Student: The target is a TatD DNase family protein from Actinomycetes: MIGSALPALDTHAHIAPDVTSKQIAALGQSVTFAMTRSLQEARQISSRRDPALVWGVGVHPGVPAARDGWNSRQFTELLGSFALVGEIGLDRRGGDLTRQRSIFRELLNIVQSEPLLVSIHSTGATSEVVEYLHNADMRGAILHWFNGDSDDISGALEIDAYFSVNAAMSEDQLRLLPPERVLTETDFPSRKVRARKPADTQRIEQLLSQVWGQTPEEVRARVWWNLRTLCETSGAIDRLPEPIADTLLYL

The starting nanobody is: EVQLVESGGGVVQPGGSLRLSCAASGFSIGISIMYWYRQAAGIERELIASIVSRDFTEYVDSVKGRFTISRDNSENTMYLQMNSLRAEDTGLYYCAALIIRGLGGGRVNIRMYWGQGTLVTVSS

Co-folded model of the target and the binder:
């Protein structure tokens, strides 16, 4: 029997667009950033009001159908309904890297200077993604499952980026990241992370507990404080669901 | 210099009531996340209730409706009102605080502090 004053925080998970209120309630006391993979998927959820979820509008770089459905005008029309852009970025394994880069540049041009959180994928392209972010004058960037080296970390910090980390990351990788820039995630339903459900963040919290020399409760409080700081500096707090914004304000 | 001192434990019959107190010093209870934990013999310490800034409260299922966490900011004291007590409620009850302090430059220190515990025994 384990409880906490602060909800479990999962800043990168995939949830089906037809998820029911009962299924969301079954996640327990939690907040989840729910990524979409395509504009079609984002449109399906754009009218939802889920107090425990922050839905994102995304175009997953590794998904051909998502790239094929890219339309900058449709994205811009959807954007006003969202506090979160995600998942976007580059995926070297996903094919057609030229098309991916073109879409990513357009996305960044549209979202830069907007008061949004942005969850960014960088499989095999970490240094390149960091370079794009420098050119975009980004606020609110969250580097999902970041596996960059010390130079990549330094570049990300120069643009005030945050890092969402999961239980598949090694202790050595986690130790390189400054604790004040860390957020937790599951990348549910990732088979490498093996979370049983969205917001199943106990394992990453235990790993961070070991790396930081703090209790799991202190880890969760740090992660929520980091999210508060990110939301304040990006301006995204005004677009969040009220219960989530309240949790941040009462820290 | 942070201190948390619990009081109010004792022996009570099933169905009875107790009120636990946690007197805090060295920080303001009104801007901290405060907790009650309990530990029964042979079992891991468990969180049972919490109260955050501006009185958001949470409870584990086994105590919902029977226990009420509250605080008095002028006395810098947190309370746990325990009603309809059961034998399963027997244990050592701990007060805890999660304290966030600024370090300058936007950095913070986040630490968990614990009281020494007060014993509650529910028996015939």
């Amino acid at each position: 029997m384990i409880g906490s004053a602060l909800p479990a925080l999962d800043t990168h998970a995939h949830i089906a667009p037809d998820v029911t209120s009962k299924q969301i309630a079954a996640l327990g006391q939690s907040v989840t950033f729910a990524m979409t993979r395509s504009l079609q998927e984002a449109r399906q959820i754009s009218s939802r009001r889920d107090p425990a979820l922050v839905w994102g509008v995304g175009v997953h770089p590794g998904v051909p159908a998502a790239r094929d459905g890219w339309n900058s005008r449709q994205f811009t029309e959807l954007l006003g309904s969202f506090a979160l852009v995600g998942e976007i970025g580059l995926d070297r394994r996903g094919g057609d890297l030229t098309r991916q880069r073109s879409i990513f540049r357009e996305l960044l041009n549209i979202v830069q200077s907007e008061p949004l959180l942005v969850s960014i994928h960088s499989t095999g392209a970490t240094s390149e993604v960091v370079e794009y972010l420098h050119n975009a004058d980004m606020r609110g960037a969250i580097l999902h499952w970041f596996n960059g080296d010390s130079d990549d970390i330094s570049g990300a910090l120069e643009i005030d980026a945050y890092f969402s980390v999961n239980a598949a990351m090694s202790e050595d990788q986690l130790r390189l990241l400054p604790p004040e820039r860390v957020l937790t995630e599951t990348d549910f339903p990732s088979r490498k992370v093996r979370a049983r459900k969205p917001a199943d963040t106990q394992r990453i919290e235990q790993l961070l507990s070991q790396v930081w020399g703090q209790t799991p409760e202190e880890v969760r409080a740090r992660v929520w404080w980091n999210l508060r700081t990110l939301c304040e500096t990006s301006g995204a707090i005004d677009r969040l669901p009220e219960p989530i914004a309240d949790t941040l304000l009462y820290l | 210099e942070v201190q948390l001192v619990e009081s109010g434990g004792g022996v009570v019959q099933p169905g009875g009531s107790l009120r636990l107190s946690c007197a805090a010093s060295g920080f303001s209870i009104g801007i901290s996340i405060m907790y009650w934990y309990r530990q029964a013999a042979g079992i891991e310490r468990e969180l049972i209730a919490s109260i955050v800034s501006r009185d958001f409260t949470e409870y584990v299922d086994s105590v919902k409706g029977r226990f009420t966490i509250s605080r008095d900011n002028s006395e810098n004291t947190m309370y746990l009102q325990m009603n309809s007590l059961r034998a399963e409620d027997t244990g050592l009850y701990y007060c805890a605080a999660l304290i966030i302090r600024g370090l300058g430059g936007g950095r913070v220190n986040i630490r968990m502090y614990w009281g020494q515990g007060t014993l509650v025994t529910v028996s015939s």

Tutor: Every structure and binding effect here is a computed prediction, with no experiment behind it.

Student: Numbering straight along each chain, what does F56R in the binder's CDR2 do?

Tutor: It is predicted to be helpful, and gives us the working design. F56 rests on target Y250, whereas R56 only grazes target T247. The contacts don't explain the gain, though arginine may suit a partly exposed position better.

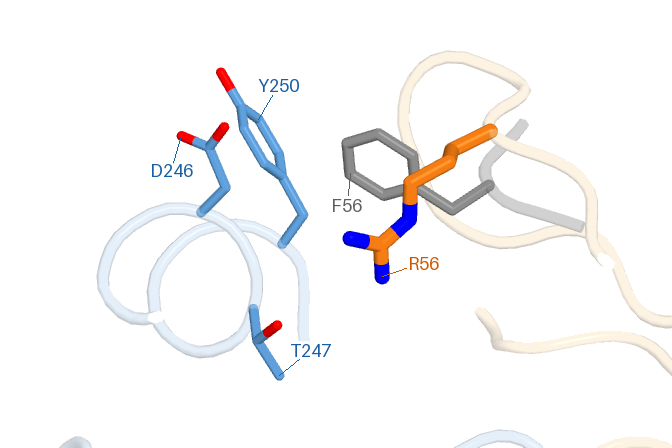
F56R near target D246, T247 and Y250, with the old side chain gray, the new one orange and target residues blue. Each close-up shows one of several predicted models, with close polar atoms joined by dashes; some don't hold up in repeat predictions, and the text doesn't count them.

Student: What about R54W in the same loop?

Tutor: The modelled interaction gets weaker, so R54 stays. Arginine both lies against target Y250 and hydrogen-bonds to it. Tryptophan touches target D246 and Y250 but loses that bond, suggesting that polar chemistry matters more here than bulk.

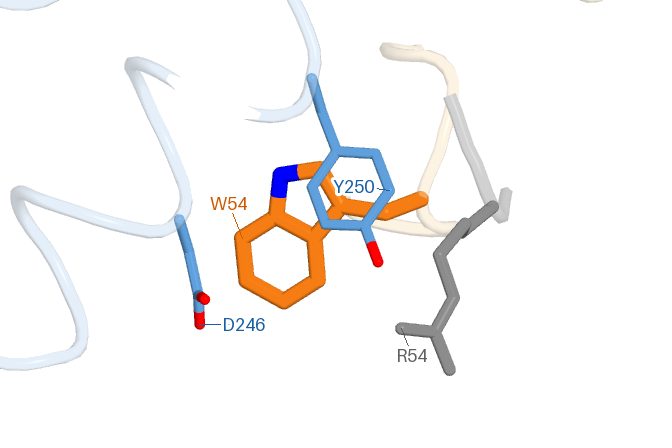
R54W beside target D246 and Y250.

Student: How does Y35V/V108W fare?

Tutor: It is predicted to destabilize the complex greatly. In the working design, Y35 in CDR1 contacts target A5, while V108 in CDR3 meets target W225 and makes a backbone hydrogen bond to target R222. The variant has no reliable placement, so shrinking one side chain, enlarging the other, or both could be responsible.

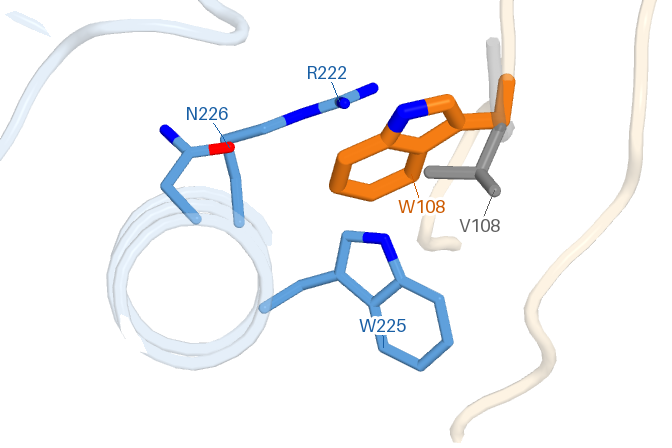
V108W laid onto the earlier pose, near target R222, W225 and N226.

Student: And I31R/S53R?

Tutor: The modelled interface improves, and both mutations join the working design. Position 31 in CDR1 has no lasting target contact either way. In CDR2, S53 hydrogen-bonds to the backbone of target Y250, whereas R53 leans on Y250 and bonds to the backbone of target L251. Binder Y35 and L98 also gain contact with target E217, Y35 with a hydrogen bond. Arginine's reach may help, but neither mutation is tested alone.

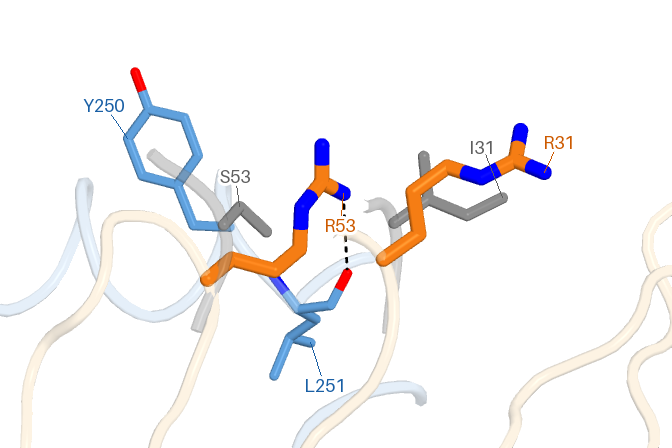
I31R/S53R, with target Y250 and L251.

Student: What happens with S50M/M112N?

Tutor: This pair is predicted to be very harmful. S50 in CDR2 sits against target A5. M112 in CDR3 lies along target E217 and E218, with a backbone hydrogen bond to the latter. No dependable pose emerges for the variant, so crowding at 50 and lost nonpolar contact at 112 are only possibilities.

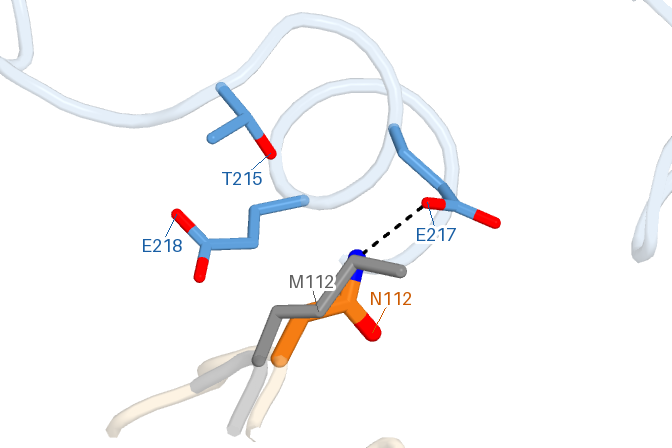
M112N near target T215, E217 and E218.

Student: What does I100M/I110N do in CDR3?

Tutor: The modelled interface deteriorates sharply. I100 contacts target W225, while I110 rests on target A221 and R222 and makes a backbone hydrogen bond to target Q214. The variant cannot be placed with confidence. Both isoleucines plausibly supply a close hydrophobic fit along this helix, but their effects aren't separated here.

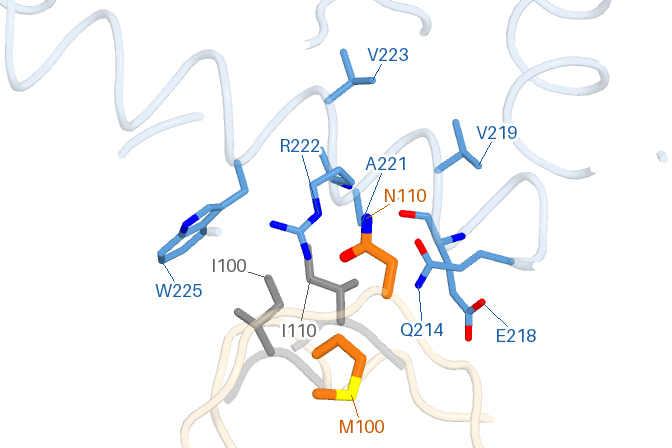
I100M/I110N laid onto the earlier pose, near target Q214, A221, R222 and W225.

Student: And I110T by itself?

Tutor: The modelled interaction becomes much weaker, again without a trustworthy pose. Threonine is branched like isoleucine but smaller and polar, so it probably covers target A221 and the nonpolar stem of R222 less well.

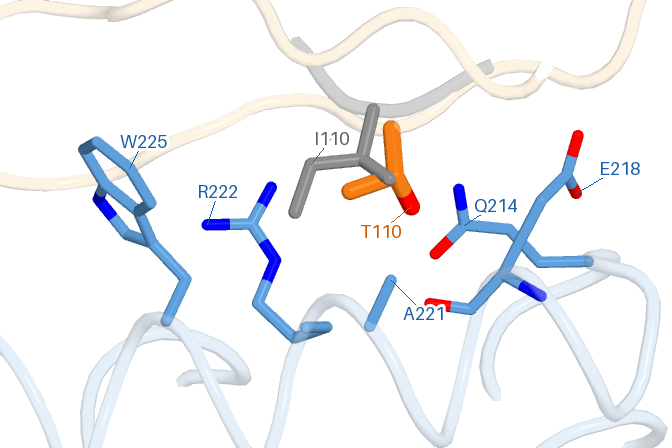
I110T laid onto the earlier pose, near target Q214, A221 and R222.

Student: How about I100L?

Tutor: It is predicted to be strongly harmful. Leucine still touches target W225, and the hydrogen bond to target E217 passes from binder Y35 to framework Y37. Those contacts hardly explain so large a loss. The two side chains are isomers, so perhaps the position of the branch determines the fit against the ring.

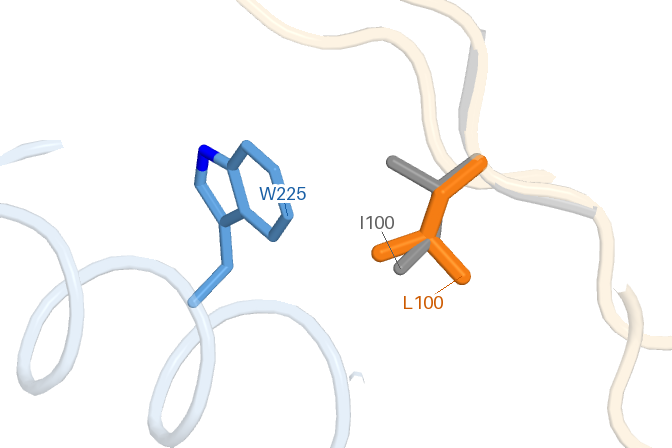
I100L beside target W225.

Student: What comes of L98F/I100L?

Tutor: The modelled interface deteriorates badly against the working design, and no convincing pose remains. L98 in CDR3 normally nestles among target E217, E218 and A221, where phenylalanine might be too bulky. However, I100L alone already carries a large predicted cost, so the share of L98F is unknown.

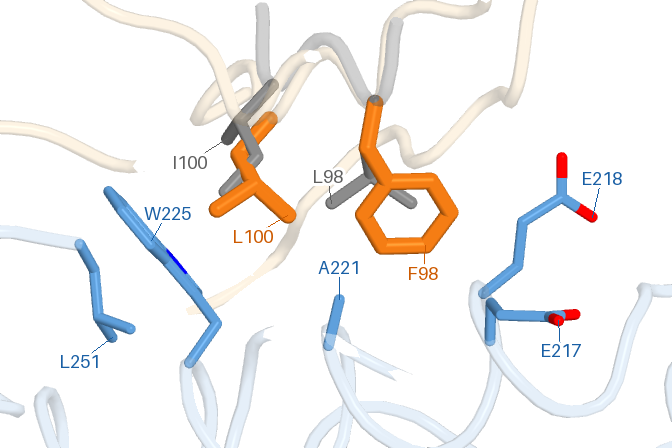
L98F/I100L near target E217, E218, A221 and W225.

Student: What does M112L do?

Tutor: It is predicted to be harmless but no real help, so the working design keeps M112. Leucine preserves the packing and backbone hydrogen bond with target E218, which may be enough. Both it and binder Y35 lose touch with target E217, while Y35 and Y37 pick up contacts near the target's N-terminus.

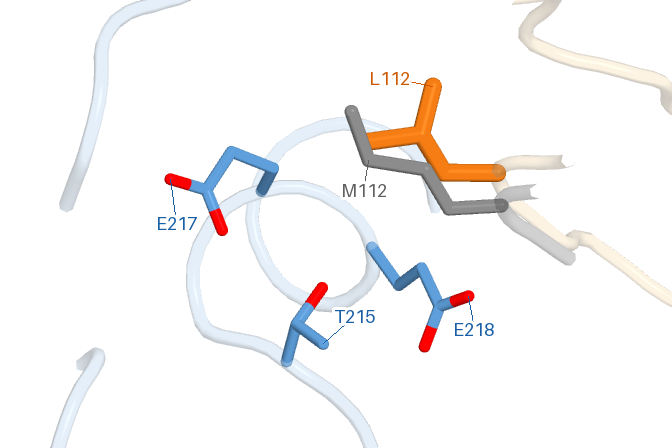
M112L near target T215, E217 and E218.

Student: And M112K?

Tutor: That is predicted to destabilize the complex severely. Lysine keeps the backbone bond to target E218 and adds a salt bridge to target E217, but no longer packs against E218. Binder L47, S50 and L98 lose contacts too. Since methionine and leucine perform alike, nonpolar packing here seems worth more than a charge pair.

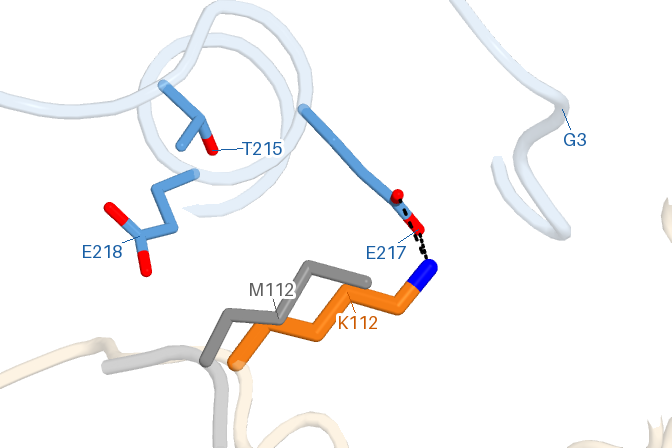
M112K near target G3, T215, E217 and E218.

Student: How does the design with I33M in CDR1 fare?

Tutor: The modelled interaction gets far weaker. I33 touches target L6, whereas methionine reaches target L251 instead. Binder Y35 lets go of target E217, and the framework's contacts with the target's N-terminus rearrange. Isoleucine may help seat the binder on that segment.

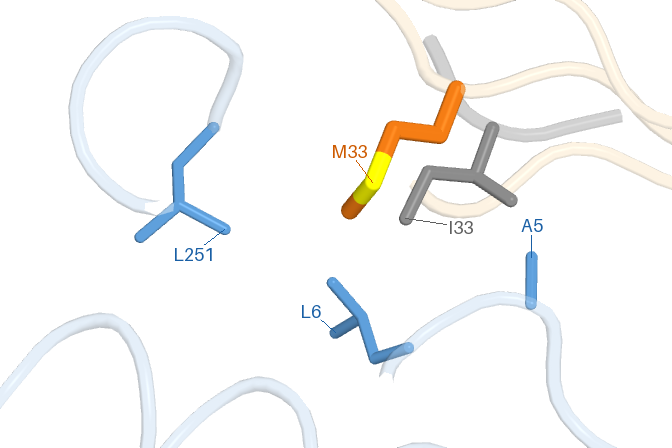
I33M with target A5, L6 and L251.

Student: What about R54G/V108P?

Tutor: The pair is predicted to be harmful. Glycine gives up R54's hydrogen bond and nearly all its contact with target Y250. Proline retains valine's contact with target W225 and its backbone bond to R222, while binder L98 loses target E217. That points toward position 54, although neither mutation is isolated.

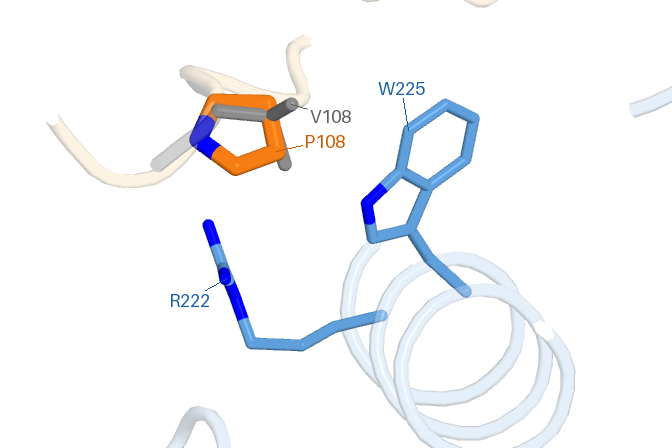
V108P beside target R222 and W225.

Student: And V52G in CDR2?

Tutor: It is predicted to stabilize the complex, and enters the working design. Both valine and glycine only brush target A5. Nearby, binder S50 trades packing on A5 for hydrogen bonds to the backbones of target G3 and A5. Binder Y35 loses its A5 contact, and Y37 takes over its bond to target E217. Glycine may give the loop room to settle.

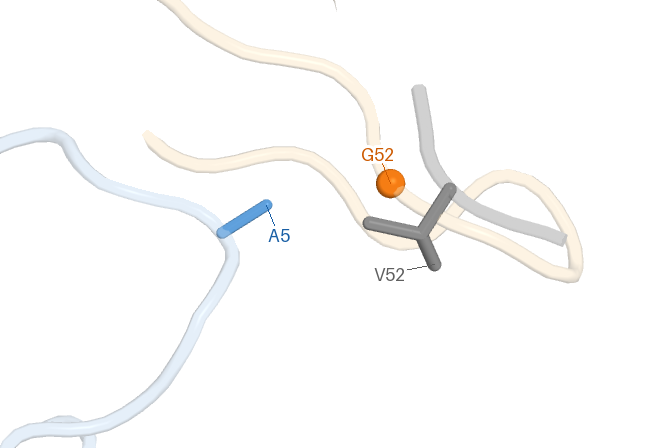
V52G beside target A5.

Student: Which design comes out best overall?

Tutor: The one carrying I31R/V52G/S53R/F56R, whose interface is modelled with confidence and predicted to be far better than the start: EVQLVESGGGVVQPGGSLRLSCAASGFSIGRSIMYWYRQAAGIERELIASIGRRDRTEYVDSVKGRFTISRDNSENTMYLQMNSLRAEDTGLYYCAALIIRGLGGGRVNIRMYWGQGTLVTVSS

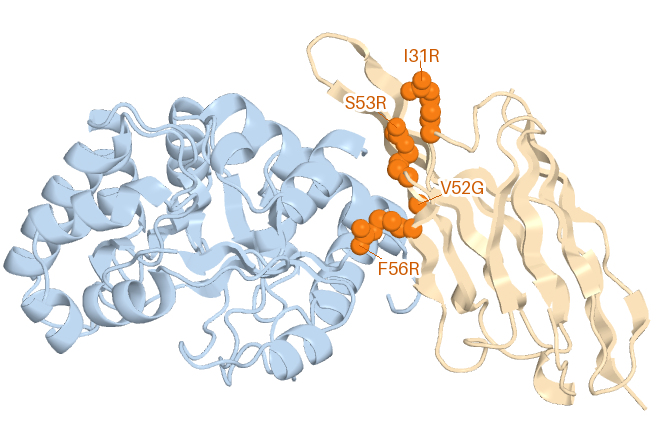
The final complex, with the target pale blue, the binder pale orange and side chains that differ from the start as orange spheres.

Student: So what does this target want from a binder?

Tutor: The predictions favor aliphatic CDR3 side chains along the target's helical stretch from E217 to W225: L98, I100, V108, I110, and methionine or leucine at 112. At the target's C-terminus they favor long polar side chains, with binder R53 and R54 lying on Y250, R53 bonding to the backbone of target L251, and R54 forming a salt bridge with target D246.

Binder I33, L47, S50 and E58 hold the target's N-terminal segment, with glycine preferred to valine at 52, while binder Y35 and Y37 meet target E217. Arginine does better than phenylalanine at 56.

The predictions argue against polar replacements at 110, lysine at 112 and tryptophan at 54. Even seemingly conservative mutations, I100L and I33M, are predicted to be very costly, so shape appears to matter as well as hydrophobicity.